# Reading the interface between a minibinder and DndE

The target is DndE, a DNA sulfur modification protein from Bacillota, and the sequence used here may be one domain of it. The binding site spans helices bearing aromatic, aliphatic and charged side chains, together with neighboring loops and the C-terminal tail.

Target sequence: MRVVFRLKTSKKTEQIFKELESRTHLKPFTLVKHAIAWSVKEDTSVADFKSDSLGLELNRQTITGDYDIYFKVLIEQVENRQINEDDYFPFFVKAHIDRGALILLDMYNHAGSLDRYIKQTLGVGDTV

The binder is a 92-residue miniprotein that meets this site with three helices.

Starting sequence: MTPEEREKAFARFLQRIAQHFLRLVVKFLKRLEKEEVDEDTKKTLSMVRSLLESIAEMLKDPNITVKAAKLIQVGLIFAEYNLGQIEYNLNQ

Folding the sequences together gives this model.
């Protein structure tokens, strides 16, 4: 079975990442991880989430790197099932990125500054 | 296995995964705390440390829920990403 090493985000995600990079200096390799984290935190399936694939191309190493197993476990939790490798990457990872990018932009805009946004992200674990 | 037993087993599995993840992030934090960094970065490192200490305490609960374990892992992802950004900035 062929292993897919790249995905394309939606065009909207690319636009969001360009805007946020300009405002924060956070790079796409960081922003994509923030997006996934916010999407997973929603704790709702992305199976019905629809988005195009006309945006930013990202390779798998850039997205998850050495932490891929932790992302897969979290995504499977959210989806409430085991996800085979061909669906996990690129389909579920892409969907979580694109949904998460929308949430990320909203959360950054609510925070109003990078410093406040970082404090917000670091407070997520304390709400358990 | 009953559904209840299956859920408890899954929560325990997630707890073990989170404990392993925590150890990696703590190691990363300790490495970066040794670096010479500006005051804003020190504040971020201090916030990450506080979060990881809170997570370590929560992971001692033998009756942790699936929901709690999920949120802990999300917190660990955010902690790791903030450390990764600091490391990137130090290497520019």
């Amino acid at each position: 079975m062929r292993v897919v090493f790249r995905l394309k985000t939606s065009k909207k995600t690319e636009q969001i990442f360009k805007e946020l990079e300009s405002r924060t200096h956070l790079k796409p390799f960081t922003l994509v991880k923030h997006a996934i984290a916010w999407s997973v935190k929603e704790d709702t399936s992305v199976a019905d989430f629809k988005s195009d694939s006309l945006g930013l191309e990202l390779n798998r190493q850039t997205i998850t790197g050495d932490y891929d197993i932790y992302f897969k476990v979290l995504i499977e939790q959210v989806e409430n099932r085991q996800i085979n490798e061909d669906d996990y990457f690129p389909f579920f990872v892409k969907a979580h990125i694109d949904r998460g990018a929308l949430i990320l932009l909203d959360m950054y805009n609510h925070a109003g500054s990078l410093d406040r946004y970082i404090k917000q992200t670091l407070g997520v674990g304390d709400t358990v | 296995m009953t559904p209840e037993e299956r859920e408890k087993a899954f929560a325990r599995f997630l707890q073990r995964i989170a404990q392993h993840f925590l150890r990696l992030v703590v190691k990363f934090l300790k490495r970066l705390e040794k670096e010479e960094v500006d005051e804003d970065t020190k504040k971020t490192l201090s916030m990450v440390r506080s979060l990881l200490e809170s997570i370590a305490e929560m992971l001692k609960d033998p009756n942790i829920t699936v929901k709690a374990a999920k949120l802990i892992q999300v917190g660990l992802i955010f902690a790791e990403y903030n450390l990764g950004q600091i490391e990137y900035n130090l290497n520019q």

Every structure and outcome described here is computed, and none is measured. Each variant is compared with the parent, the best design so far, and all mutations are in the binder.

## Helix 3 and its neighbors

What does Leu51Asn + Val74Glu do in helices 2 and 3?

Computed binding goes down sharply, and the parent stays. Originally, binder Leu51 rests against target Leu122 and Gly125, and binder Val74 against target Lys41. The variant cannot be placed reliably, so its contacts are unknown. Burying polar groups where hydrophobic ones sat is probably costly, even with a lysine nearby, but either mutation could be responsible.

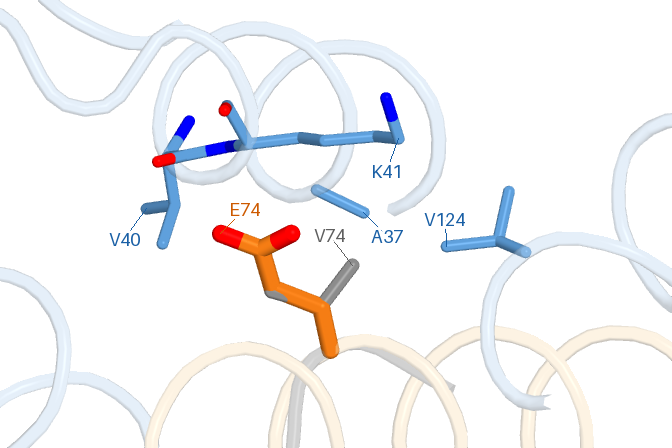
Val74Glu, laid onto the parent's pose, is shown with the old side chain gray, the new one orange, and target Ala37, Val40, Lys41 and Val124 blue. Throughout, dashed lines are the polar contacts of just the one model drawn; the discussion ignores those that don't recur across predictions.

How does Ala79Ser, in helix 3, fare?

It ranks lower and is dropped. The alanine only grazes target Leu122, and the serine version has no dependable docked arrangement. Serine favors helices less than alanine does, which may matter, but so faint a contact does not explain the result.

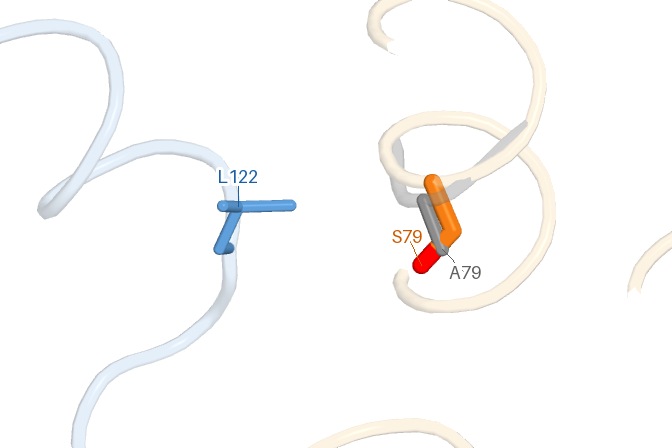
Ala79Ser is shown beside target Leu122.

What comes of Ile17Glu + Tyr81Phe, in helices 1 and 3?

The ranking is about the same, so neither is kept. Binder Phe81 retains the tyrosine's contacts with target Lys33, His34 and Phe71, suggesting that these do not need the hydroxyl. Binder Glu17 only skims target Tyr70, against which the isoleucine sat, and binder His20 loses its hydrogen bond to that tyrosine.

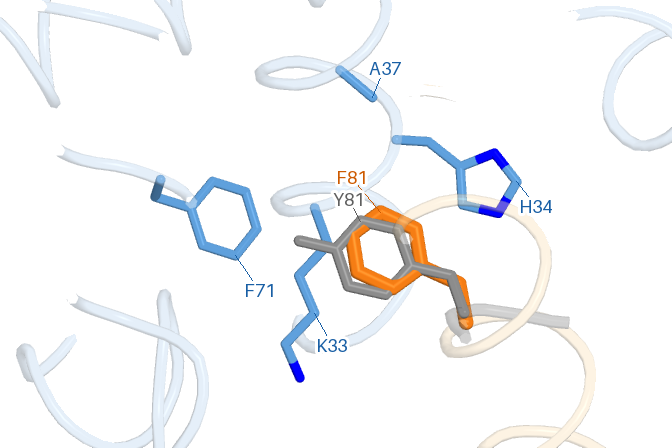
Tyr81Phe appears with target Lys33, His34, Ala37 and Phe71.

What happens with Gln73Leu in helix 3?

Computed binding goes up by a large margin, and this variant becomes the parent. Both side chains lie against target Leu74, but leucine offers it hydrocarbon where glutamine brought a polar amide. A better hydrophobic match is the likely reason. Nearby, binder Lys70 gains a hydrogen bond to the backbone of target Val40, and binder Val74 shifts from target Lys41 to Ala37.

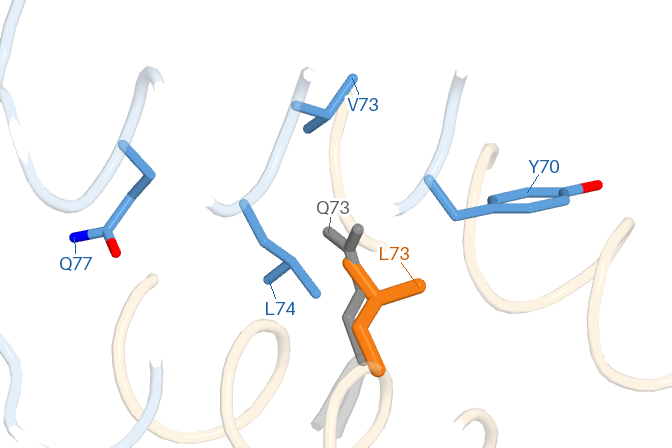
Gln73Leu is drawn among target Tyr70, Val73, Leu74 and Gln77.

## Along helices 2 and 3

Does Met58Gln + Asn82Tyr change the picture?

Computed binding holds roughly level, and the parent stays. In helix 2, binder Gln58 replaces methionine's glancing contact with the target's tail by hydrogen bonds to Gly125 and Thr127. In helix 3, binder Tyr82 keeps asparagine's hydrogen bond to target Thr121 and trades the one to His34 for broader packing. The added contacts bring no net advantage.

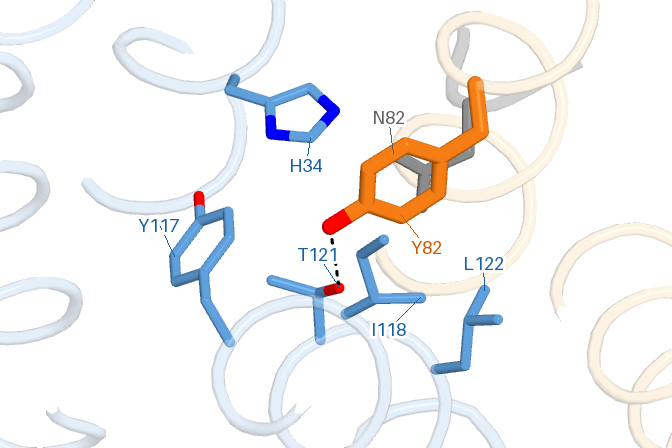
Asn82Tyr is shown with target His34, Tyr117, Ile118, Thr121 and Leu122.

And what of Met58Gln + Tyr81His?

This pair ranks higher, and both mutations are carried forward. Binder Gln58 again hydrogen-bonds to target Thr127 and the backbone of Gly125. Binder His81 stays against target Lys33, Tyr67 and Phe71, giving up the tyrosine's hydrogen bond to the backbone of target Thr64. An amide plausibly suits the tail's polar groups, and a smaller ring may fit more easily, but neither effect is isolated.

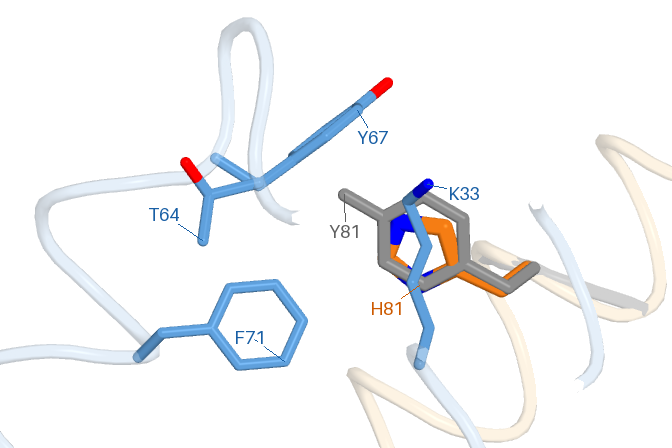
Tyr81His appears with target Lys33, Thr64, Tyr67 and Phe71.

What follows from shortening both amides in Gln58Asn + Gln85Asn?

The variant ranks far lower and is set aside. Binder Asn58 bonds to the backbone of target Thr127 but no longer to Gly125. In helix 3, binder Gln85 lay against target Leu26 and hydrogen-bonded to Thr30 and the Lys27 backbone, whereas Asn85 hardly reaches this patch. Lost reach is a reasonable explanation, though the share of each position is unknown.

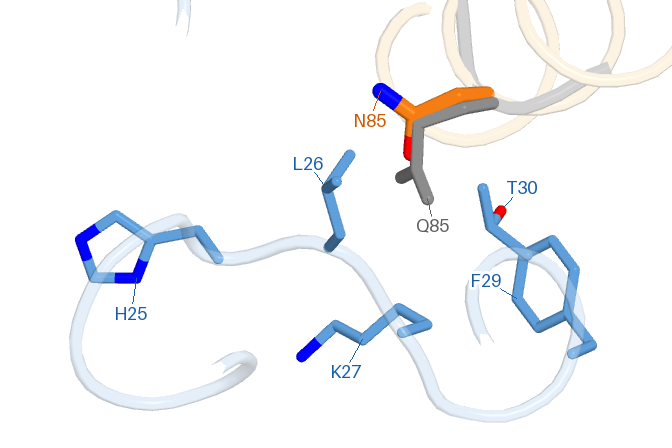
Gln85Asn is drawn near target His25, Leu26, Lys27, Phe29 and Thr30.

Where does Val48Leu, in helix 2, rank?

It ranks much lower than the parent, so valine remains. Both residues contact target Leu122, while elsewhere binder Phe13 loses target Val73 and binder Lys70 loses a hydrogen bond to the backbone of target Glu42. The local contact does not explain so large a drop. Leucine branches farther from the backbone than valine, and that shape may disturb how the helices settle.

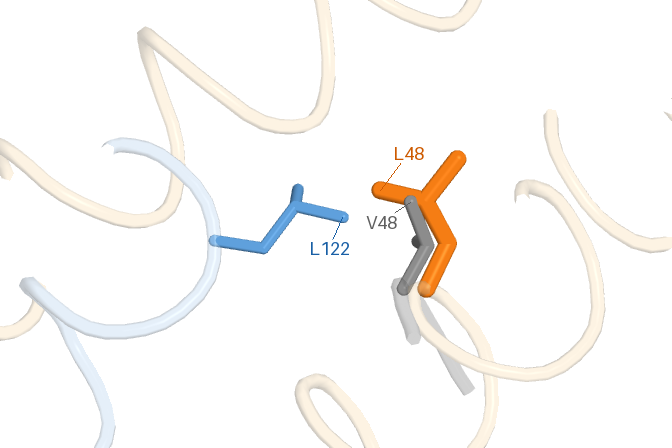
Val48Leu is shown next to target Leu122.

## Around the target's aromatic patch

What is the effect of His20Leu in helix 1?

Computed binding goes down, and the mutation is not kept. Histidine and leucine alike only brush target Tyr70, so the more hydrophobic side chain adds no real packing. This position may prefer a polar residue, although the contacts give little evidence of why.

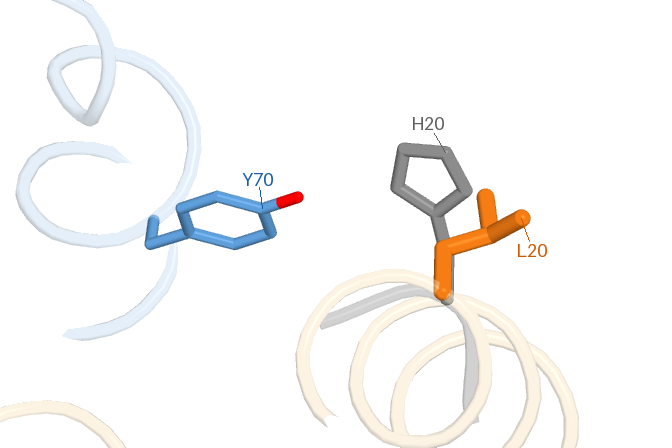
His20Leu appears beside target Tyr70.

How does His20Ser + His81Ala compare?

Computed binding goes up, making this the new parent. Binder Ser20 sits against target Tyr70 and hydrogen-bonds to it, where histidine made scant contact. Binder Ala81 keeps target Lys33 but gives up Tyr67 and Phe71, while binder Leu24 gains target Tyr67 and binder Ile77 gains target Lys33. Smaller side chains may let the helices sit closer, but the credit belongs to the pair.

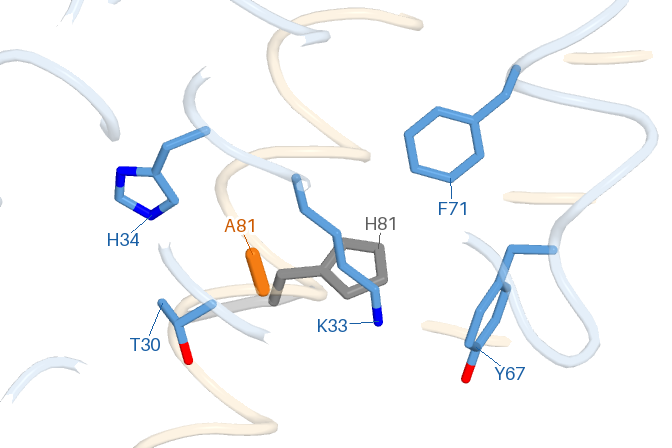
His81Ala is shown with target Thr30, Lys33, His34, Tyr67 and Phe71.

## The middle of helix 3

What does Gly75Leu + Ala79Glu bring?

The ranking hardly moves, and the parent stays. Binder Leu75, like the glycine, only skirts the target's C-terminal region. Binder Glu79 meets target Leu122 more fully than alanine did, but binder Val48 loses that leucine, and binder Leu51 and Ser54 lose contacts with target Asp126. The gains and losses may cancel.

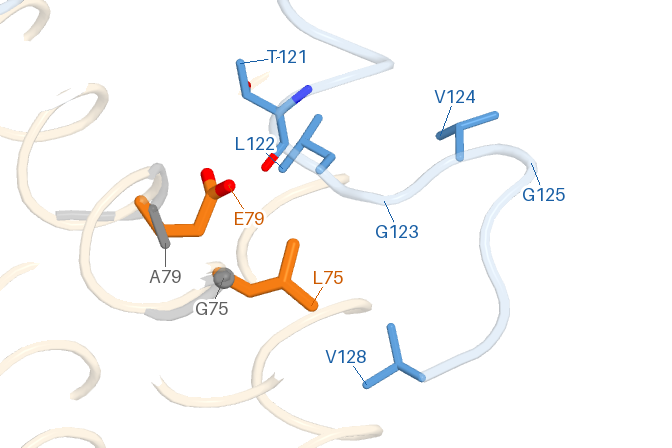
Gly75Leu + Ala79Glu is drawn with target Thr121, Leu122, Gly123, Val124, Gly125 and Val128.

Does Asn82Arg make a difference?

Computed binding is essentially unchanged, so asparagine is retained. Arginine preserves the contact with target Ile118 but lacks the hydrogen bonds to target His34 and Thr121. Together with the earlier tyrosine variant, this suggests a tolerant position.

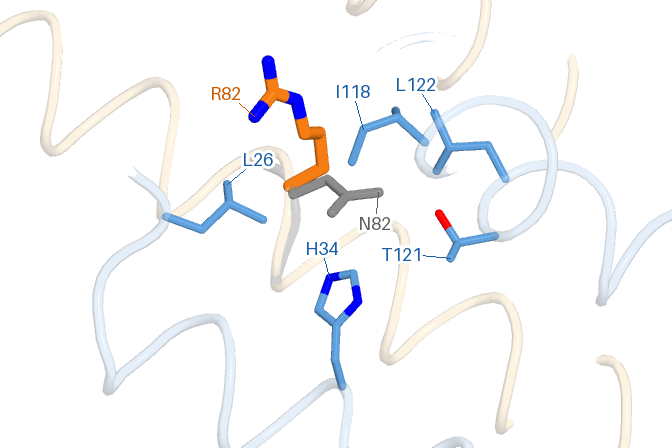
Asn82Arg appears among target Leu26, His34, Ile118, Thr121 and Leu122.

What about Glu80Tyr?

It ranks about level with the parent and is not adopted. Glutamate forms a salt bridge with target Lys33 and touches Tyr67, while tyrosine lies against both and also reaches target Phe71. Aromatic packing may make up for the lost charge pair.

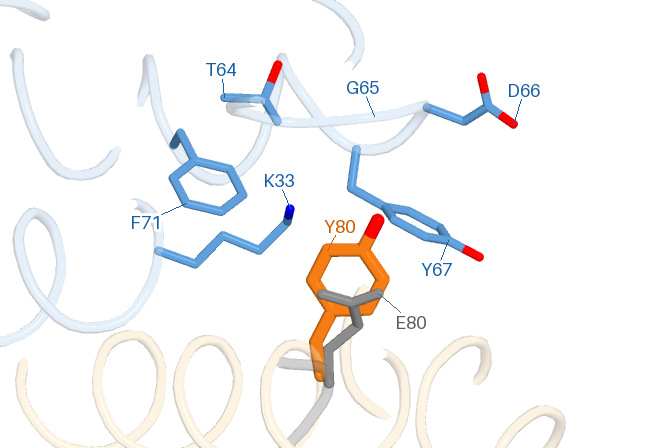
Glu80Tyr is shown with target Lys33, Thr64, Asp66, Tyr67 and Phe71.

## Helix 1 and the flanks of the interface

How does Phe10Lys + Val48Ile, in helices 1 and 2, turn out?

Computed binding stays about where it was, and the parent is kept. Binder Lys10 leans on target Gln77 as phenylalanine did, and binder Ile48 maintains the contact with target Leu122. Isoleucine shares valine's branching next to the backbone, which may be why it is tolerated in this pair when leucine alone was not.

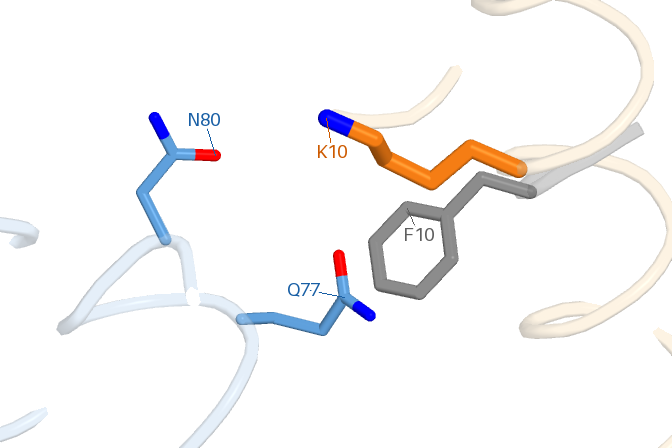
Phe10Lys is drawn beside target Gln77 and Asn80.

What does Leu71Gln + Tyr88Trp do, toward opposite ends of helix 3?

The variant ranks much the same and is not carried forward. Binder Gln71 gives up leucine's contact with target Lys41 and only grazes Val124 and Gly125. Binder Trp88 covers target Lys27 and Phe29 just as tyrosine did, so either aromatic ring appears to serve.

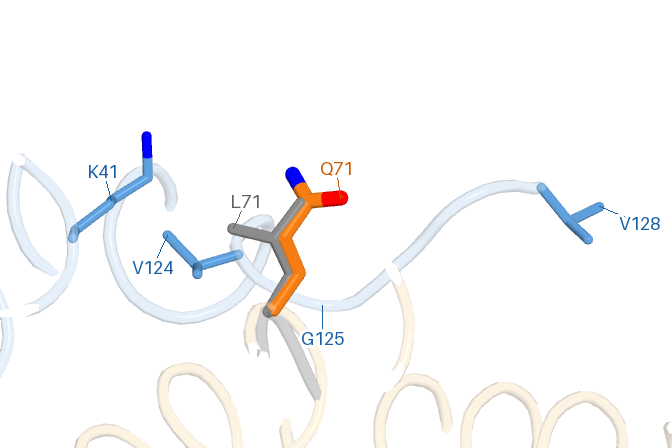
Leu71Gln appears with target Lys41, Val124, Gly125 and Val128.

Where does Phe10Leu + Leu24Met, both in helix 1, land?

It roughly ties with the parent, which stays. Binder Leu10 still meets target Gln77, and binder Met24 takes over leucine's contacts with target Tyr67 and Tyr70. Both mutations preserve hydrophobic character, which is probably enough to maintain this packing.

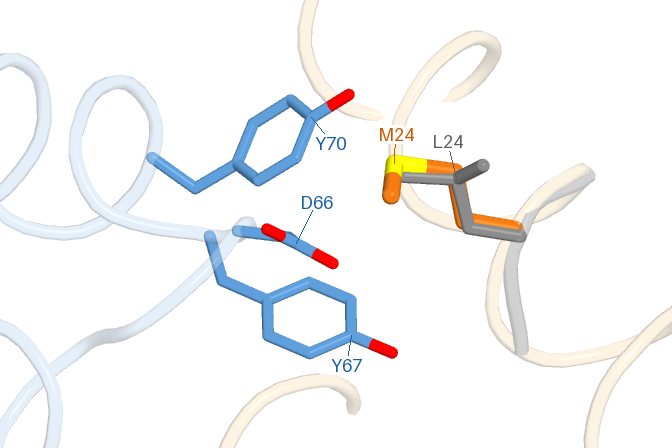
Leu24Met is shown with target Asp66, Tyr67 and Tyr70.

What results from Phe10Lys + Gln85Arg, in helices 1 and 3?

Computed binding shows no clear change, and neither is kept. Binder Lys10 again contacts target Gln77. Binder Arg85 loses glutamine's hydrogen bonds to target Lys27 and Thr30 but lies along Thr30 and Ile118. Those bonds therefore seem replaceable, perhaps provided that the side chain is long enough to reach the target.

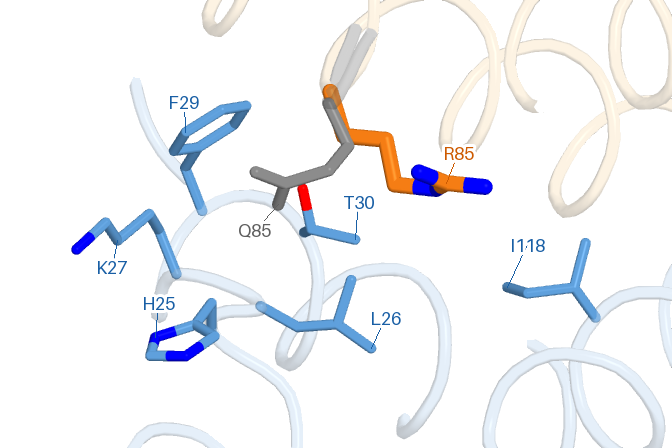
Gln85Arg is drawn with target His25, Leu26, Lys27, Phe29, Thr30 and Ile118.

## The whole interface

The best design carries His20Ser + Met58Gln + Gln73Leu + Tyr81Ala relative to the start. It ranks far higher than the starting design, and its interface is predicted with confidence.

Final sequence: MTPEEREKAFARFLQRIAQSFLRLVVKFLKRLEKEEVDEDTKKTLSMVRSLLESIAEQLKDPNITVKAAKLILVGLIFAEANLGQIEYNLNQ

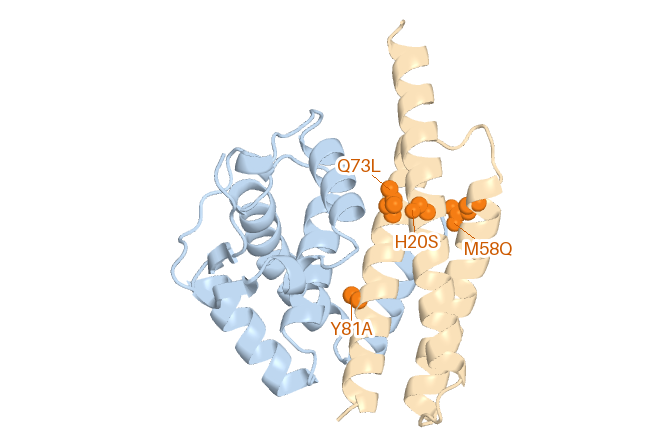
The final complex shows the target in pale blue and the binder in pale orange, with side chains that differ from the start as orange spheres.

What does this target want from a binder?

The predictions favor a hydrophobic center on helix 3, where binder Leu73, Val74, Ile77 and Phe78 cover target Ala37, Trp38, Phe71, Leu74 and Val124. Leucine at 73 is the clearest individual gain. On either side, binder Ile17, Phe21 and Leu24 meet the patch formed by target Tyr67 and Tyr70, while binder Met47, Val48 and Leu51 gather around target Leu122.

Around this center, the favored designs pair a small polar residue at binder position 20 with a small one at 81, and have glutamine at 58 and a long polar side chain at 85, though these preferences come from paired mutations. Binder positions 10, 71, 80, 82 and 88 accept the alternatives tried with little predicted effect.

The predictions argue against leucine at binder position 20 or 48, serine at 79, polar residues at 51 and 74 together, and shortening both 58 and 85. They favor side chains of suitable shape and chemistry, and extra contacts alone do not reliably raise the rank.